Designing a minibinder against a GIY-YIG domain-containing protein from Caldivirga

Target sequence: MRCVVDFNELSVERGTYVLILKVSAPVSVKVASLGWVTLSEGYYAYVGSAKVGVKTRVGRHLRLVRLKTGKLRWHLDYILVNNSVEPYSIIYVNESFIEHEVAQALLECRDTEVAARGFGSSDCNCVSHFFKLKTNQDPSLLVASLIRRMGYTPCVLRLNSM

Starting binder: MTEEQKERIREALEILPSNPKQAAIILLVVYSELTDEEVIGAVEELLDAYDYALENPDASDEEIDEAKERLLEVVEKA

Structure prediction before any mutation:
């Protein structure tokens, strides 16, 4: 088995990941030069690439969420420091760098909508890397199934009990 | 922190300019063993600054330099 399901078991894994966030109340925040981003209550997916390591990238996400302060470098960081935003899960694809393909698949998915145009996609032609998930089922399984249908092996790591 | 953990971090920081991939591997392995929150956070920030620079070639080296100095500072105090 190549997937880990506990954060502490991660090691040197790297590649594309999708961070699932739960937003428990409306958020309005100015995101660097992107401008104002407004999020309604619900589940959201951020598509990213951990070119150095998934463990430290996720660890930093979790620390920003826990402390609600820190250096704001990525568009995502501005979202993570809001009190109504909590991490739910990570879906990662070890040693696969398919961030744009995953973002495109989410864009075309009937159960999603773009959360903020240009979010996380400043250096590509992508519409967005940040999506609201409009599903009655587990949002982690929605994203994992989408990645599996693309021919990749997704690993699901739950964060909502951390 | 054990002295072995401190030495591995110092080694990674020493080779970081000439071999950043190997430095990152060393840091990732040590990171999994750490319990000191300040050191954990400093490793995360250094590796994040590198990850950002990989995607943003116009990014200043200043953030990487600051993160490196911070990590060394917290390691020596730990």
């Amino acid at each position: 088995m190549r997937c880990v399901v506990d954060f502490n078991e991660l090691s040197v894994e790297r590649g594309t990941y999708v961070l699932i966030l739960k937003v428990s109340a409306p958020v309005s925040v100015k995101v660097a030069s992107l401008g104002w981003v407004t999020l309604s209550e619900g589940y959201y997916a951020y598509v990213g690439s951990a070119k150095v390591g998934v463990k430290t990238r996720v660890g930093r996400h979790l620390r920003l969420v826990r402390l609600k302060t820190g250096k704001l470098r990525w568009h995502l960081d501005y979202i993570l420091v809001n009190n109504s935003v909590e991490p739910y899960s990570i879906i990662y694809v070890n040693e696969s760098f398919i961030e744009h393909e995953v973002a495109q698949a989410l864009l075309e998915c009937r159960d999603t909508e773009v959360a903020a145009r240009g979010f996380g996609s400043s250096d590509c032609n992508c519409v967005s890397h940040f999506f609201k998930l409009k599903t009655n089922q587990d949002p982690s399984l929605l994203v994992a199934s989408l990645i599996r249908r693309m021919g990749y092996t997704p690993c699901v790591l739950r964060l909502n009990s951390m | 922190m054990t002295e072995e953990q401190k030495e591995r971090i110092r080694e990674a920081l020493e080779i970081l300019p000439s071999n950043p991939k190997q430095a990152a591997i060393i840091l990732l392995v040590v990171y999994s063993e750490l319990t000191d929150e300040e050191v954990i956070g400093a490793v995360e920030e250094l590796l994040d600054a590198y990850d950002y620079a990989l995607e943003n070639p116009d990014a200043s080296d200043e953030e990487i330099d600051e993160a490196k100095e911070r990590l060394l500072e917290v390691v020596e105090k730990a």

Every structure here is modeled and every effect on binding is computed from those models, so read each as a prediction, not a measurement.

Step one is I25R. If this mutation were made, binding to the target would probably be unchanged. Position 25, in the binder's second helix, makes no steady contact with the target as isoleucine or as arginine, so the new charge has no evident partner. The starting design remains the running best.

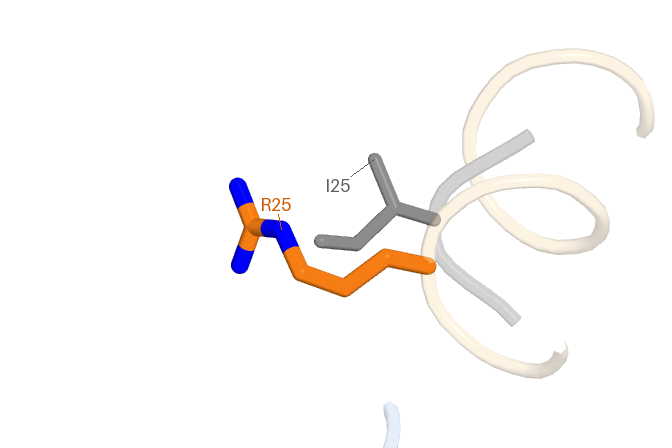
Close-up of I25R, with the old side chain gray and the new one orange; target residues, blue in these views, are too distant to appear. In every panel, a dashed line is a polar contact in that particular model; the text follows the consensus of the predictions, so the two can differ.

Adding Y52Q to the binder should make binding no different. The tyrosine, in the third helix, lies against the target's R73 and W74, while glutamine keeps only the W74 contact. An aromatic ring seems dispensable here. The mutation is not kept.

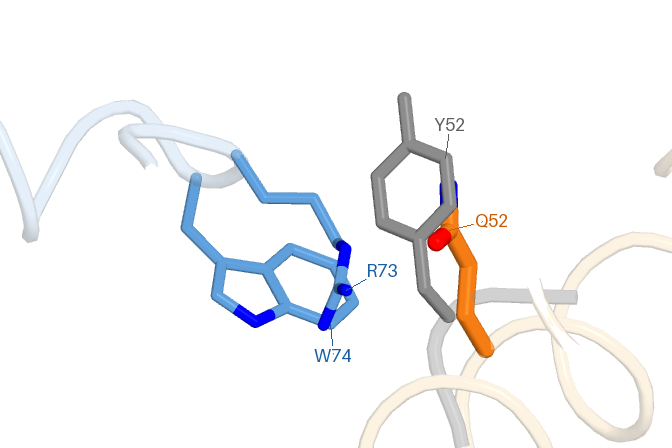
Y52Q with the target's R73 and W74.

Next comes D51W, and the predicted outcome is a large loss of affinity. The binder's D51, also in the third helix, rests against target K51 and V52 and forms a salt bridge with R57. With tryptophan, the model finds no reliable way to seat the binder. Losing the charge, adding a bulky ring, or both could be responsible. We keep the aspartate.

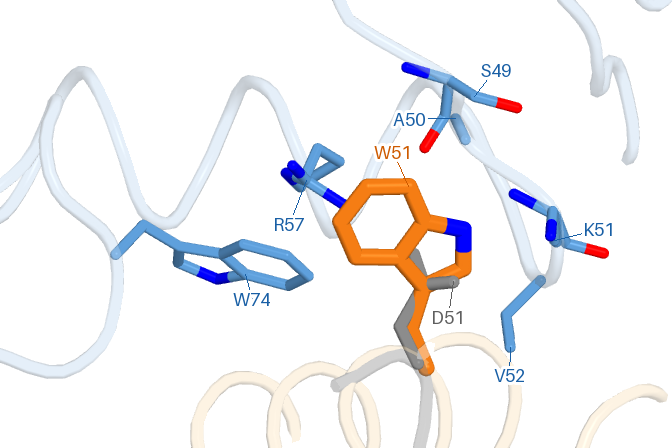
D51W laid onto the earlier design's pose, near target K51, V52 and R57.

If L47F+D51A were introduced, binding would probably be severely compromised. In the third helix, phenylalanine 47 touches target V52 and T56 just as leucine did. Alanine 51 gives up K51, V52 and the R57 salt bridge, and only grazes W74. The lost bridge is a plausible cause, but the larger ring may also fit poorly, and this pair cannot separate the two. Both are dropped.

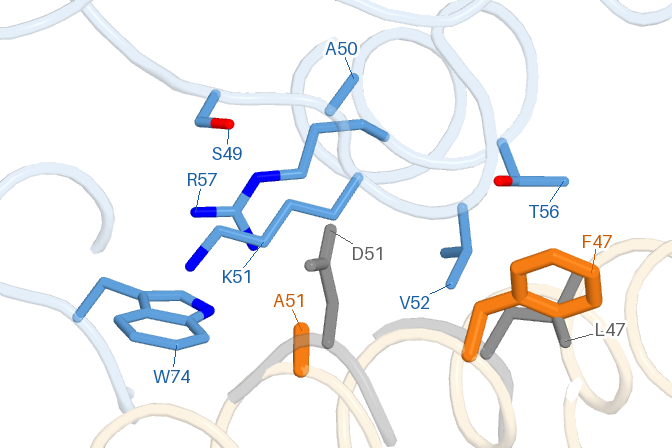
L47F+D51A with target residues including K51, V52, T56, R57 and W74.

Adding E37D+D48P should make binding much weaker. The shorter acid at binder position 37 keeps its salt bridge to target R66 and also engages R63. Proline 48 sits against target T56, R57, R60 and W74, but lacks the aspartate's salt bridges to R60 and R73 and its hydrogen bond to W74. Proline also has no backbone amide hydrogen, so it may distort the third helix, although its effect is not isolated. The running best stands.

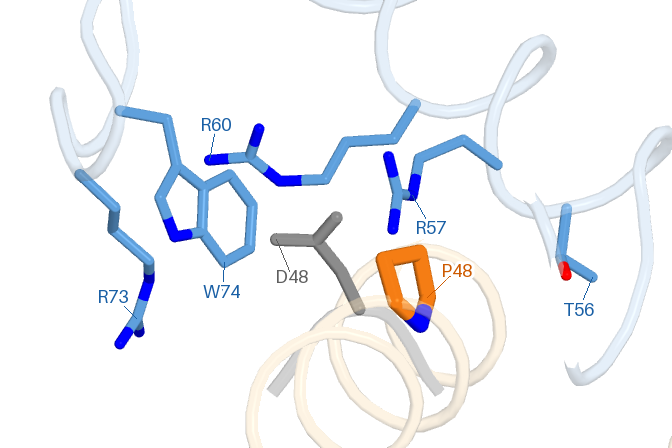
D48P with target T56, R57, R60, R73 and W74.

For L47W, the prediction is a large drop in affinity. The binder's leucine touches both V52 and T56 of the target, whereas tryptophan, despite its size, touches only V52. The likely lesson is that a broad, rigid ring fits this spot poorly: more hydrophobic surface helps only when the shape matches. Leucine stays.

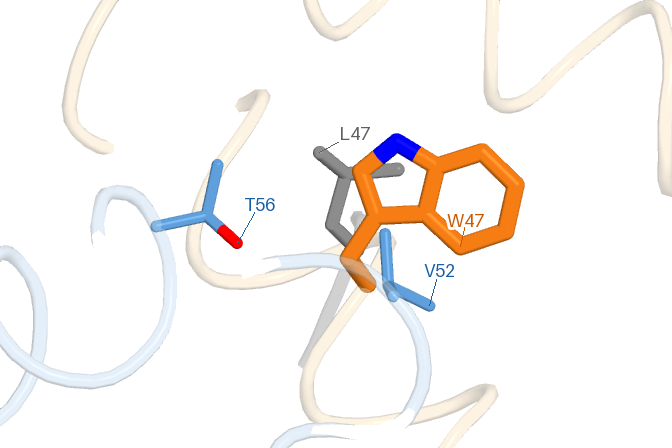
L47W beside the target's V52 and T56.

If Y31R+D48G were made, binding would probably suffer badly. The binder's Y31, in the second helix, lies against target K55 and T56, and D48 engages R60, R73 and W74. The variant has no dependable bound structure, so we cannot read new contacts. Arginine could be repelled by K55, and glycine tends to destabilize helices, but either explanation is conjecture. Neither mutation is kept.

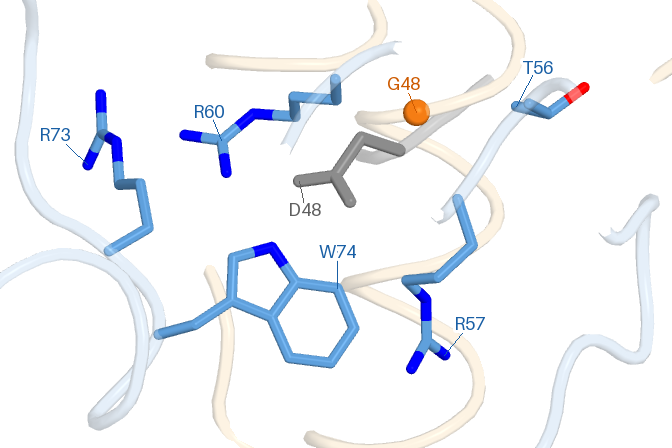
D48G with target T56, R57, R60, R73 and W74.

Adding D48A alone should leave binding about the same. Alanine still touches target R60 and W74, though both salt bridges and the hydrogen bond disappear. Meanwhile the binder's E55 gains a salt bridge to target R57 and a hydrogen bond to W74, which may compensate. So the loss of D48's charge is unlikely, by itself, to explain the proline and glycine variants; unlike those residues, alanine suits a helix. The running best retains D48.

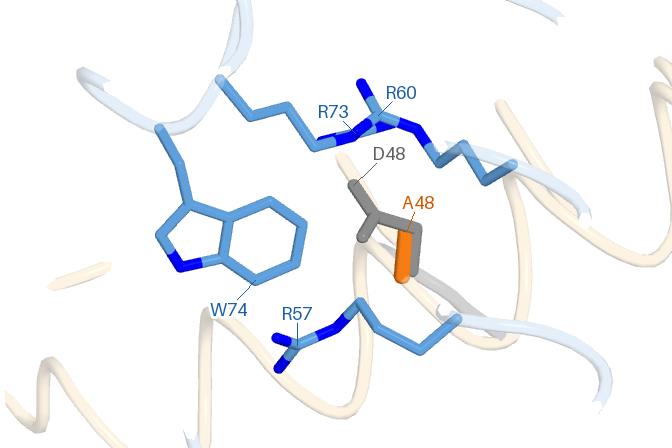
D48A with target R57, R60, R73 and W74.

Now take E45Q, for which the prediction is no real change in affinity. The binder's E45, in the third helix, forms salt bridges with target R60, R63 and R73, while glutamine makes no steady contact. The contacts do not explain this tolerance, though exposed salt bridges often contribute little because water competes for the charges. The mutation is set aside.

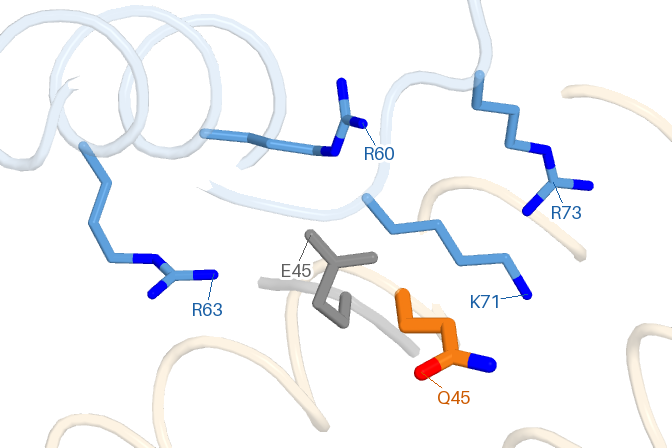
E45Q with target R60, R63, K71 and R73.

If L13A+Y31F were made, binding would probably be much as before. Position 13, in the binder's first helix, has no steady target contact with either side chain. Phenylalanine 31 meets target K55 and T56 as tyrosine did, suggesting that the hydroxyl adds little. The binder's S32 loses its hydrogen bond to K55 without apparent cost. The running best is unchanged.

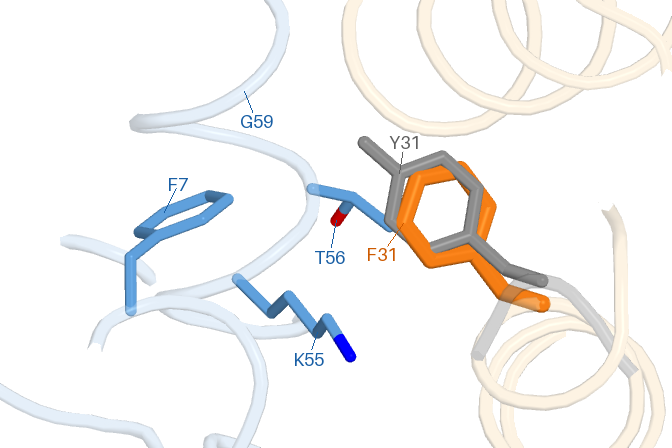
Y31F with target F7, K55, T56 and G59.

Adding L28F should make binding weaker. From the binder's second helix, leucine touches target V12, G53 and T56, and phenylalanine extends this to S11 and V52. However, binder S32 loses its hydrogen bond to target K55, and binder E55 loses contact with target K51. Both losses were tolerated in earlier steps, so crowding by the ring is the more tempting inference. The mutation is rejected.

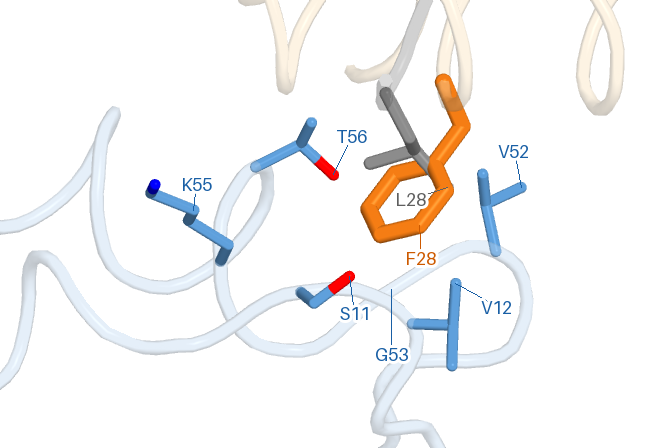
L28F with target S11, V12, V52, G53, K55 and T56.

The next mutation is D51E, with a predicted gain of affinity. The binder's glutamate preserves the R57 salt bridge and the contacts with target K51 and V52. It also reaches A50 and forms a hydrogen bond to the backbone of K51. One extra methylene apparently lets the acid fit this part of the target better while keeping the charge that tryptophan and alanine lacked. D51E becomes the running best, and we build on it.

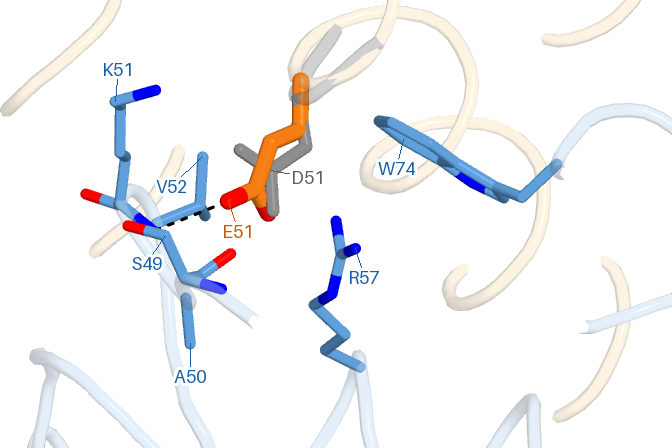
D51E with target residues including A50, K51, V52 and R57.

If L28G+D48L were added, binding would probably be greatly impaired. Glycine 28 loses target V12 and G53, scarcely reaches T56, and may loosen the binder's second helix. Leucine 48 lies against target R57, R60 and W74, putting a nonpolar group among charges without pairing with them. Since alanine was tolerated at 48, leucine's bulk or the missing side chain at 28 seems likelier to matter than the lost charge. Both are discarded.

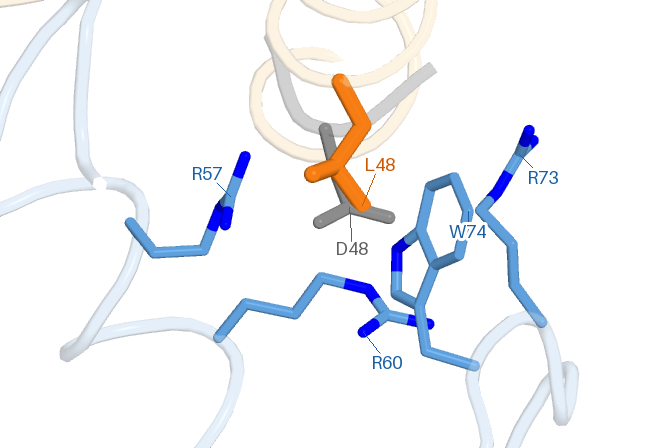
D48L with target R57, R60, R73 and W74.

Adding E44Y+D48Y should weaken binding greatly. In the third helix, tyrosine 44 touches target T56, G59, R60 and R63 but loses the glutamate's salt bridge to R63. Tyrosine 48 touches R57, R60, H61 and W74, without the aspartate's polar interactions. The binder's L28 and Y50 also lose target contacts, so the rings may be shifting the binder, though we cannot say which matters more. The running best still carries only D51E.

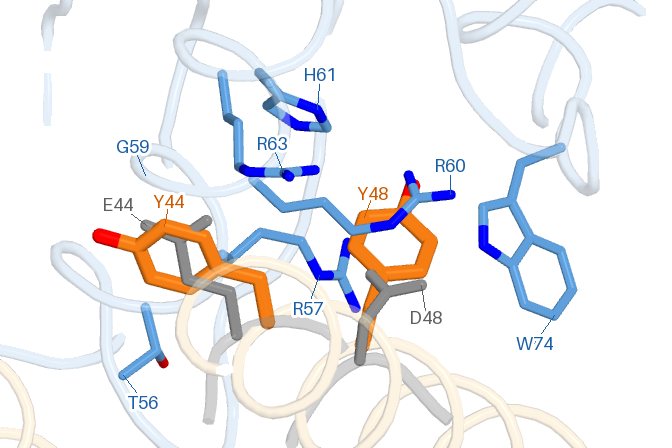
E44Y+D48Y with target residues including R57, G59, R60, R63 and W74.

For E45D, affinity is predicted to hold steady. The binder's shorter acid keeps the salt bridge to target R73 but no longer reaches R60. Together with E45Q, this suggests that little depends on position 45. We stay with glutamate.

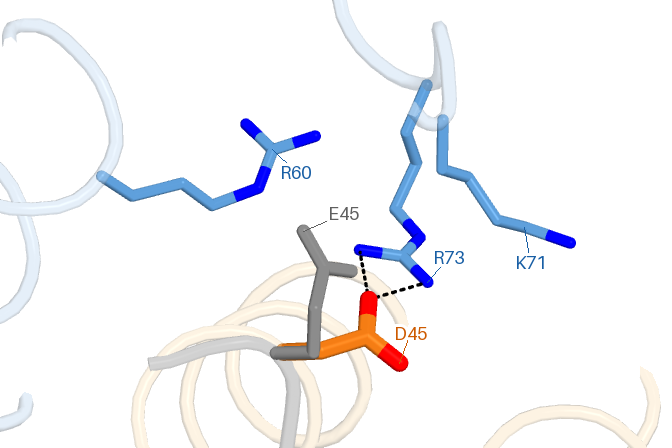
E45D with target R60, K71 and R73.

If I25R+L28V were made, binding would probably be improved. Arginine 25 again has no steady target contact. Valine 28 keeps target V12, gives up G53 and T56, and gains V52, so a compact branched side chain may nest better against the two valines. I25R had no clear effect on the starting design, which points toward L28V, but valine was never tried alone. The pair joins the running best.

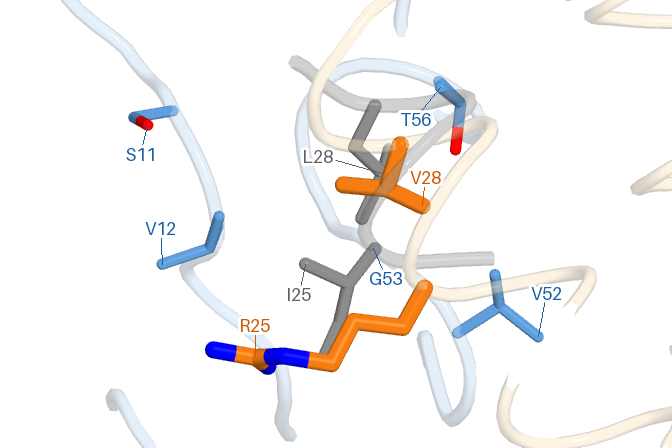
I25R+L28V with target S11, V12, V52, G53 and T56.

The best design overall is therefore I25R+L28V+D51E. It is predicted to bind far better than the start, with a confidently modeled interface.

Final binder: MTEEQKERIREALEILPSNPKQAARILVVVYSELTDEEVIGAVEELLDAYEYALENPDASDEEIDEAKERLLEVVEKA

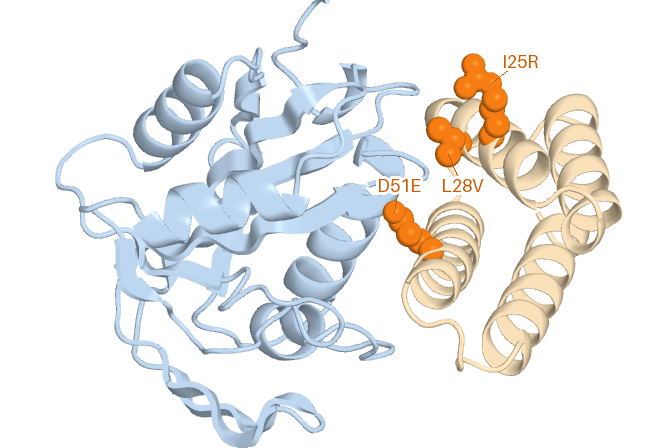
The final complex, with the target pale blue, the binder pale orange and the side chains that differ from the start as orange spheres.

What does this target want from a binder? The predictions favor modestly sized hydrophobic side chains against its V12, V52 and T56: valine at binder position 28 and leucine at 47. At 51 they favor an acid, preferably glutamate, that pairs with target R57 and reaches the backbone of K51. An aromatic ring at 31 covers target K55 and T56, with or without a hydroxyl.

Binder acids at 37, 44, 45 and 48 face the target's arginines, yet the charge at either 45 or 48 appears expendable, as does the ring at 52. The predictions argue against phenylalanine at 28 and tryptophan at 47 or 51. They also suggest avoiding glycine at 28 and proline, glycine or bulky side chains at 48, although those were tested only alongside other mutations.